Biochemist: The site on L-dopachrome isomerase is mostly loops, mixing exposed backbone and polar side chains with prolines and aromatic rings. How does a helical minibinder satisfy the polar groups while covering the greasy ones?

The target sequence is MPVIHTHVSTPLSAEQRERIKTAYGQAITAVPGKSEGWLMCPFESDMPIYFAGDDSKPAAYVEVNVFGSDVPRSAWEQLTQSIMKALNEELGIPNDRTYIRYTATTDWGWNGSNF

The starting binder is SLAELERRLARQLRELREKGTGGREAVARIEERIEREYEEKGRGSLEALEAIKSSEEINADLEEVMMKDHGLARLADQIGVTIYFMAEEARRQQ

Structural biologist: It lays helices 4 and 5 across the site. All structures and binding outcomes here are computed predictions, not measurements.

Biochemist: Binder E56 rests against target S35 and E36 and hydrogen-bonds to the backbone of E36 and G37. Does E56->F make the binder stickier?

Structural biologist: No, it is predicted to be less sticky. The ring touches only S35 and probably suits this polar loop poorly.

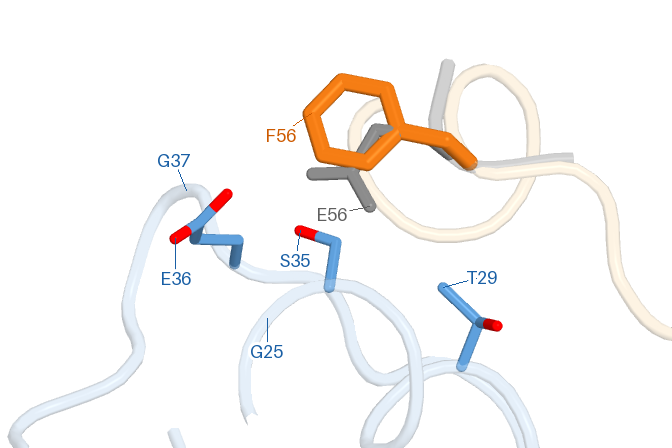
E56->F near target S35, E36 and G37, with the old side chain gray, the new one orange and target residues blue. The close-ups each come from a single predicted structure, whose polar contacts are dashed; the discussion ignores those that don't recur across predictions.

Biochemist: Binder Y84 lies against target P32, P72 and A75, hydrogen-bonding to S74, Q78 and the A75 backbone. Does Y84->K enhance affinity?

Structural biologist: No, predicted affinity is greatly diminished, and no reliable pose emerges. Lysine presumably cannot replace a flat ring against prolines.

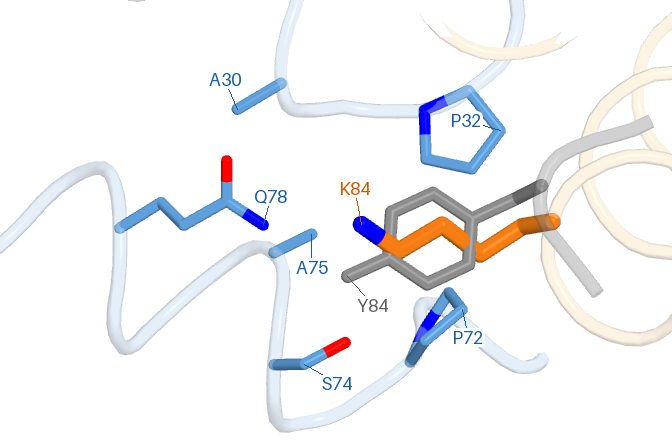
Y84->K near target P32, P72, S74, A75 and Q78.

Biochemist: Binder M67 nestles among target M1, W38, W110 and F115. Is M67->F a downgrade?

Structural biologist: Yes, a predicted downgrade. Phenylalanine keeps those partners, so the contacts offer little explanation. A rigid ring may fit less well than flexible methionine.

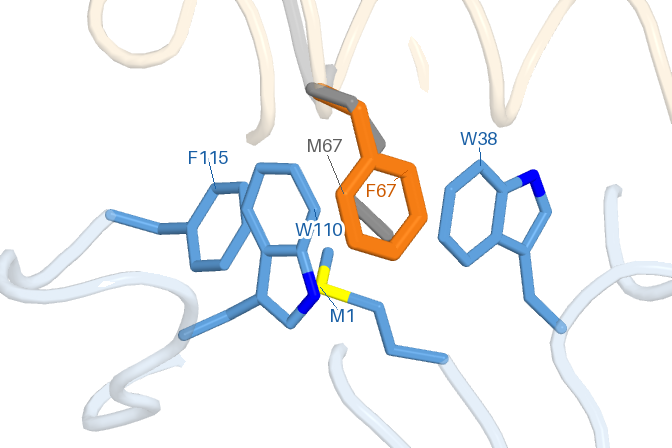
M67->F among target M1, W38, W110 and F115.

Biochemist: Binder E63 hydrogen-bonds to target S35 and the backbone of M1 and S35, and touches K34 and W38. Binder M66 contacts target M1 and F67. Should I prioritize E63->Q + M66->R?

Structural biologist: No, predicted binding falls sharply, leaving the pose uncertain. Losing the carboxylate or putting charge on a greasy patch could each be responsible.

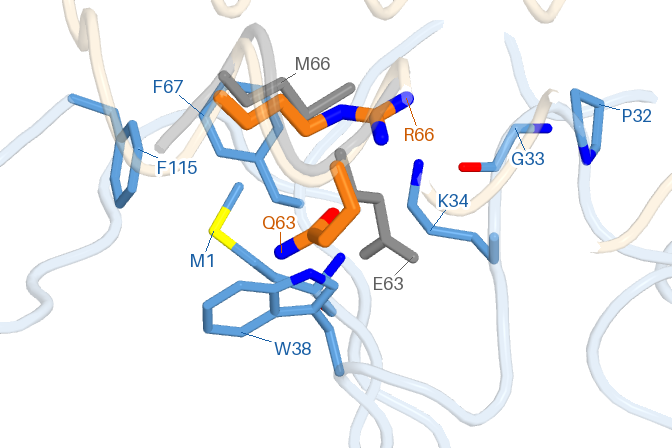
E63->Q + M66->R laid onto the earlier design's pose, near target M1, K34, W38 and F67.

Biochemist: Does E56->P, giving up those hydrogen bonds to the target's E36 and G37 backbone, loosen the hold?

Structural biologist: No, the predicted hold is about the same. Proline only grazes target T29 and S35, while binder N59 gains a bond to the T29 backbone. The glutamate's bonds seem dispensable, but the starting design remains the running best.

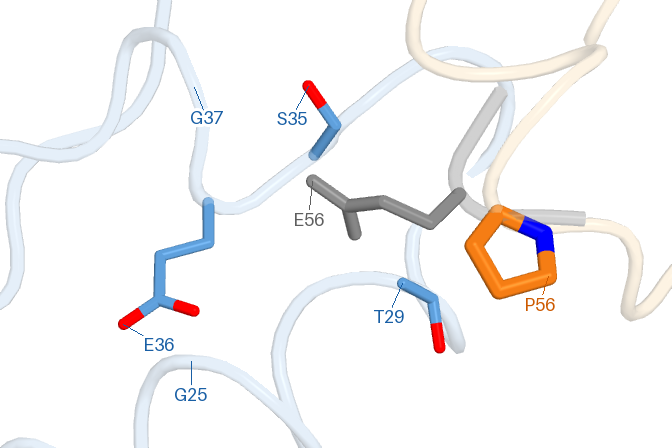
E56->P near target T29, S35, E36 and G37.

Biochemist: Binder E63 bonds to target M1 and S35, and binder F85 touches target P72. Is E63->Y + F85->L stickier?

Structural biologist: No, less sticky in the prediction. Leucine still reaches P72, and tyrosine keeps the M1 bond and W38 contact but loses S35 and K34. That loss may be the cause, though neither replacement is isolated.

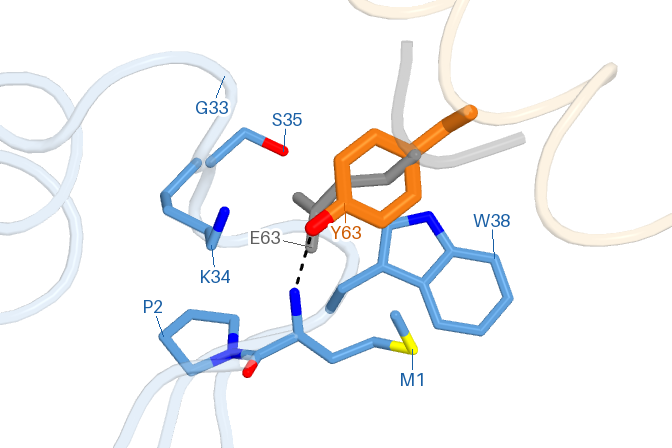
E63->Y near target M1, K34, S35 and W38.

Biochemist: Binder A60 only brushes target S35 and W38, and binder V81 sits on target P32. Does A60->N + V81->M enhance affinity?

Structural biologist: Yes, predicted affinity is enhanced, and this variant becomes the running best. Asparagine hydrogen-bonds to S35, and the longer methionine spans target P32 and P72. Either or both could outweigh the contacts that binder R74 and D77 shed.

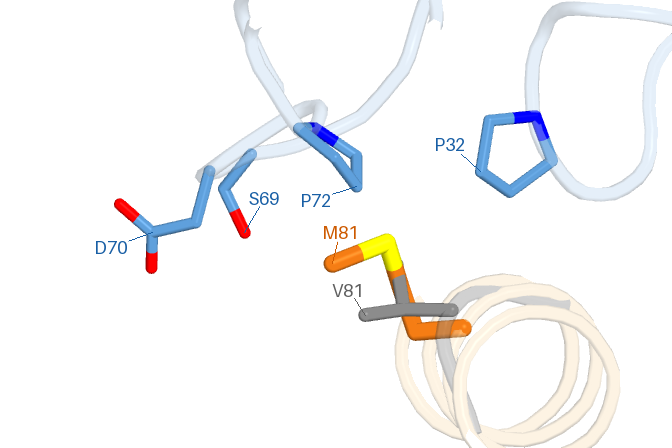
V81->M near target P32 and P72.

Biochemist: Binder N60 now bonds to target S35, and binder M67 meets target M1, W38, W110 and F115. Is N60->L + M67->I a downgrade?

Structural biologist: Yes, a large predicted downgrade. Leucine touches S35 without bonding, isoleucine misses F115, and binder E56 ends up near the like charge of target E36. Any of these might contribute.

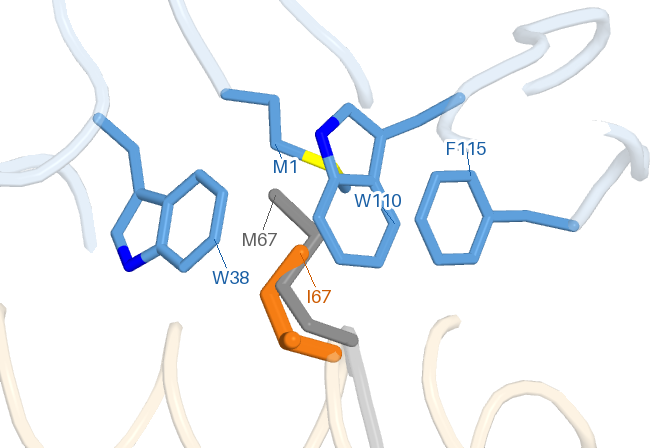
M67->I among target M1, W38, W110 and F115.

Biochemist: Binder E56 bonds to the target's E36 and G37 backbone, and binder R74 to target T106. Should I prioritize E56->N + R74->Y?

Structural biologist: There is no particular reason to, since predicted binding is essentially unchanged and the running best stays. Asparagine keeps the E36 bond, tyrosine finds no lasting partner, and binder D77 loses its salt bridge to target K34. New bonds elsewhere, to target T29 and W38, may compensate.

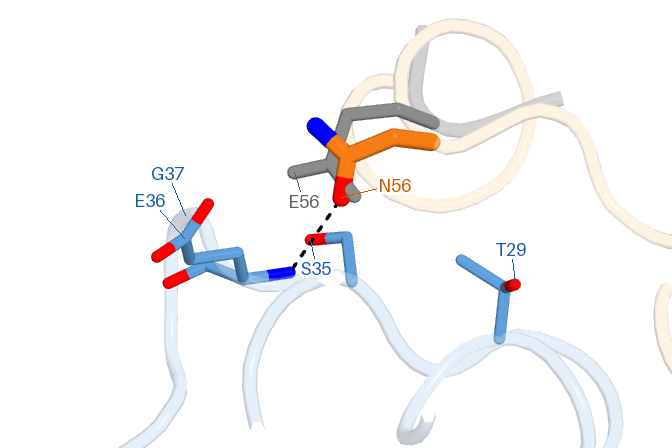
E56->N near target S35, E36 and G37.

Biochemist: Binder E63 sits by target K34, bonding to M1 and S35. Does E63->K weaken the hold?

Structural biologist: Yes, the predicted hold is greatly reduced, with no dependable pose. Lysine cannot accept those hydrogen bonds and probably repels K34.

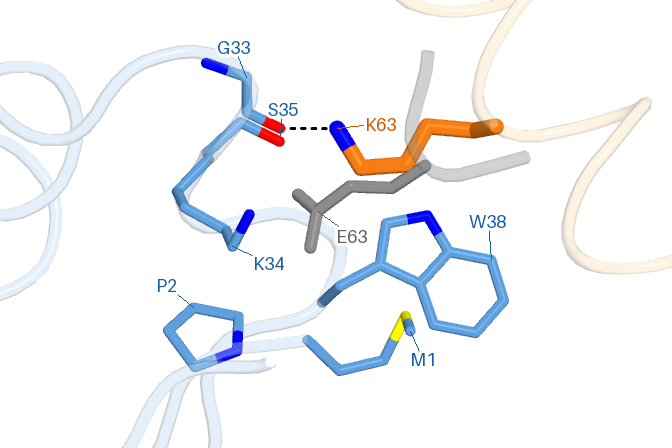
E63->K near target M1, K34, S35 and W38.

Biochemist: Binder N59 follows target G33, K34 and S35, bonding to the K34 backbone. Binder Y84 covers target P32, P72 and A75 and bonds to S74. Is N59->Y + Y84->R stickier?

Structural biologist: No, it is predicted to be far less sticky, and its placement is uncertain. The result echoes lysine at binder position 84, though tyrosine crowding the loop could also matter.

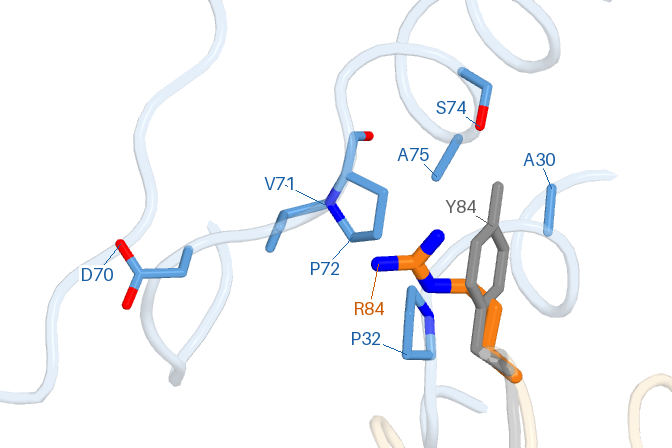
Y84->R laid onto the earlier design's pose, near target P32, P72, S74 and A75.

Biochemist: Binder M66 leans on target M1 and F67. Does M66->F enhance affinity?

Structural biologist: No, predicted affinity is diminished. The ring adds target F115, but binder A73 loses that contact, and binder R74 and D77 lose their links to target T106 and K34. The bulk may nudge helix 5 aside.

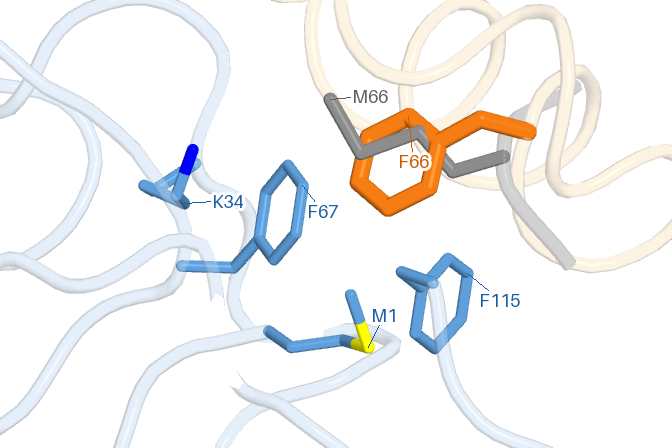
M66->F near target M1, F67 and F115.

Biochemist: Binder S54 skims target T29, and binder N60 bonds to target S35. Is S54->G + N60->V a downgrade?

Structural biologist: Yes, a predicted downgrade. Glycine makes no persistent contact, valine scarcely reaches S35, and binder E56 loses contacts with the same loop. The missing S35 bond could matter, but both residues also favor helices poorly.

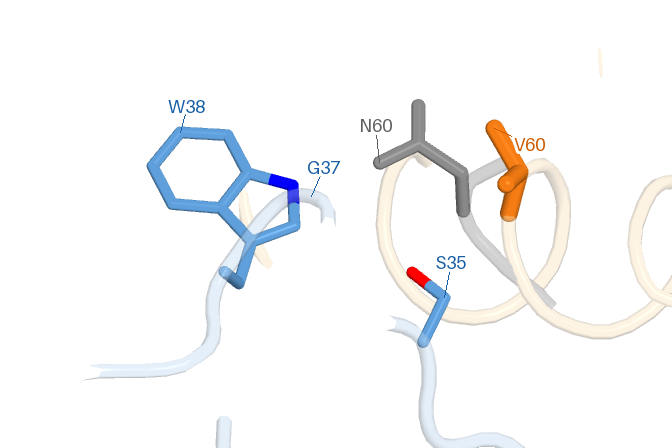
N60->V near target S35, G37 and W38.

Biochemist: Binder H70 hydrogen-bonds to target S113 and touches F115. Should I prioritize H70->F?

Structural biologist: Yes, predicted binding rises, making this the running best. Phenylalanine contacts target W110, S113, N114 and F115, and binder D77 regains a bond to the target's S69 backbone. Covering this aromatic corner seems worth more than histidine's hydrogen bond.

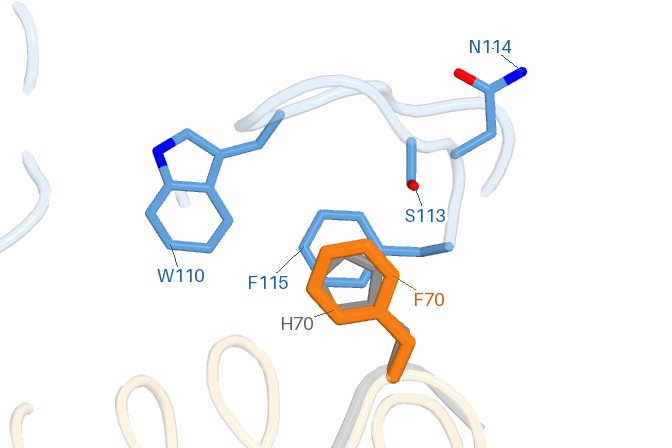
H70->F near target W110, S113, N114 and F115.

Biochemist: Binder E56 still bonds to the target's E36 and G37 backbone. Does E56->Y loosen the hold?

Structural biologist: Yes, the predicted hold is much weaker. Tyrosine lies along target S35, E36 and G37 without those bonds. Since proline is tolerated and phenylalanine is not, aromatic bulk is the likelier problem.

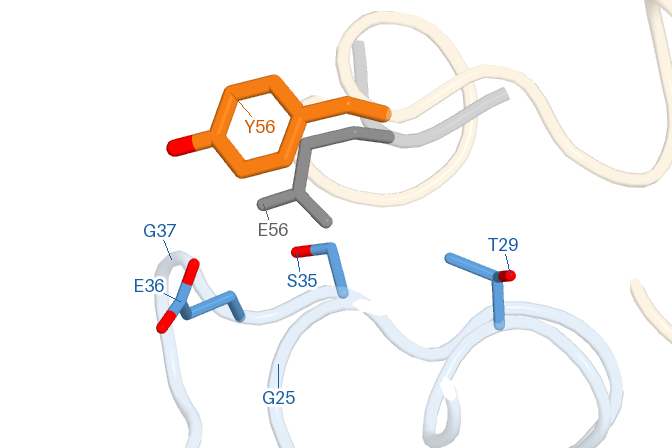
E56->Y near target S35, E36 and G37.

Biochemist: Binder G80 makes only glancing contact with target P32 and G33. Is G80->V stickier?

Structural biologist: No, far less sticky by prediction, with no trustworthy pose. Glycine probably lets the helix approach the loop closely, leaving no room for valine.

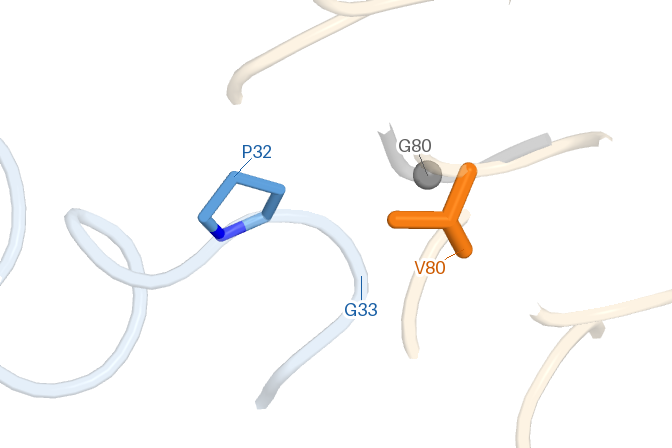
G80->V near target P32 and G33.

Biochemist: Which design is best overall?

Structural biologist: The one carrying A60->N + H70->F + V81->M, which has a confidently modelled interface and better predicted binding than the start.

Its sequence is SLAELERRLARQLRELREKGTGGREAVARIEERIEREYEEKGRGSLEALEAIKSSEEINNDLEEVMMKDFGLARLADQIGMTIYFMAEEARRQQ

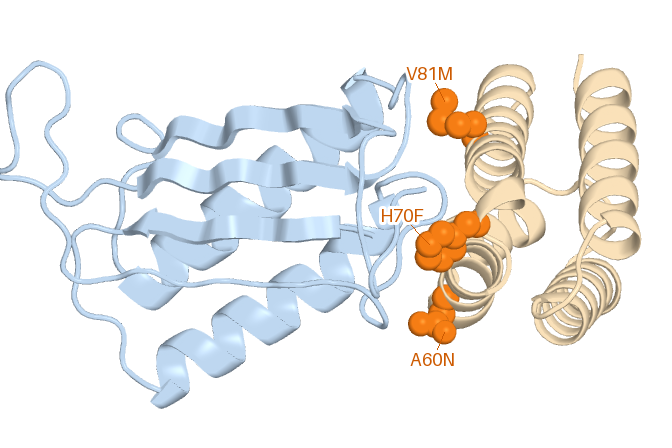
The final complex, with the target pale blue, the binder pale orange and side chains that differ from the start as orange spheres.

Biochemist: What does this target want from a binder?

Structural biologist: Along the target's M1 and K34–S35 backbone, the predictions favor polar partners: binder E63, supported by N59 and N60, with D77 pairing with target K34. Against target M1, W38, F67, W110 and F115, they favor flexible methionines at binder positions 66 and 67 and phenylalanine at 70. Over target P32 and P72, they favor binder Y84 and M81, although M81 and N60 are only assessed together, with tiny G80 alongside.

They disfavor positive charge at binder positions 63 and 84, aromatic rings at 56, 66 and 67, and branched bulk at 80. Added hydrophobic surface appears to help only where the target offers both a greasy partner and room.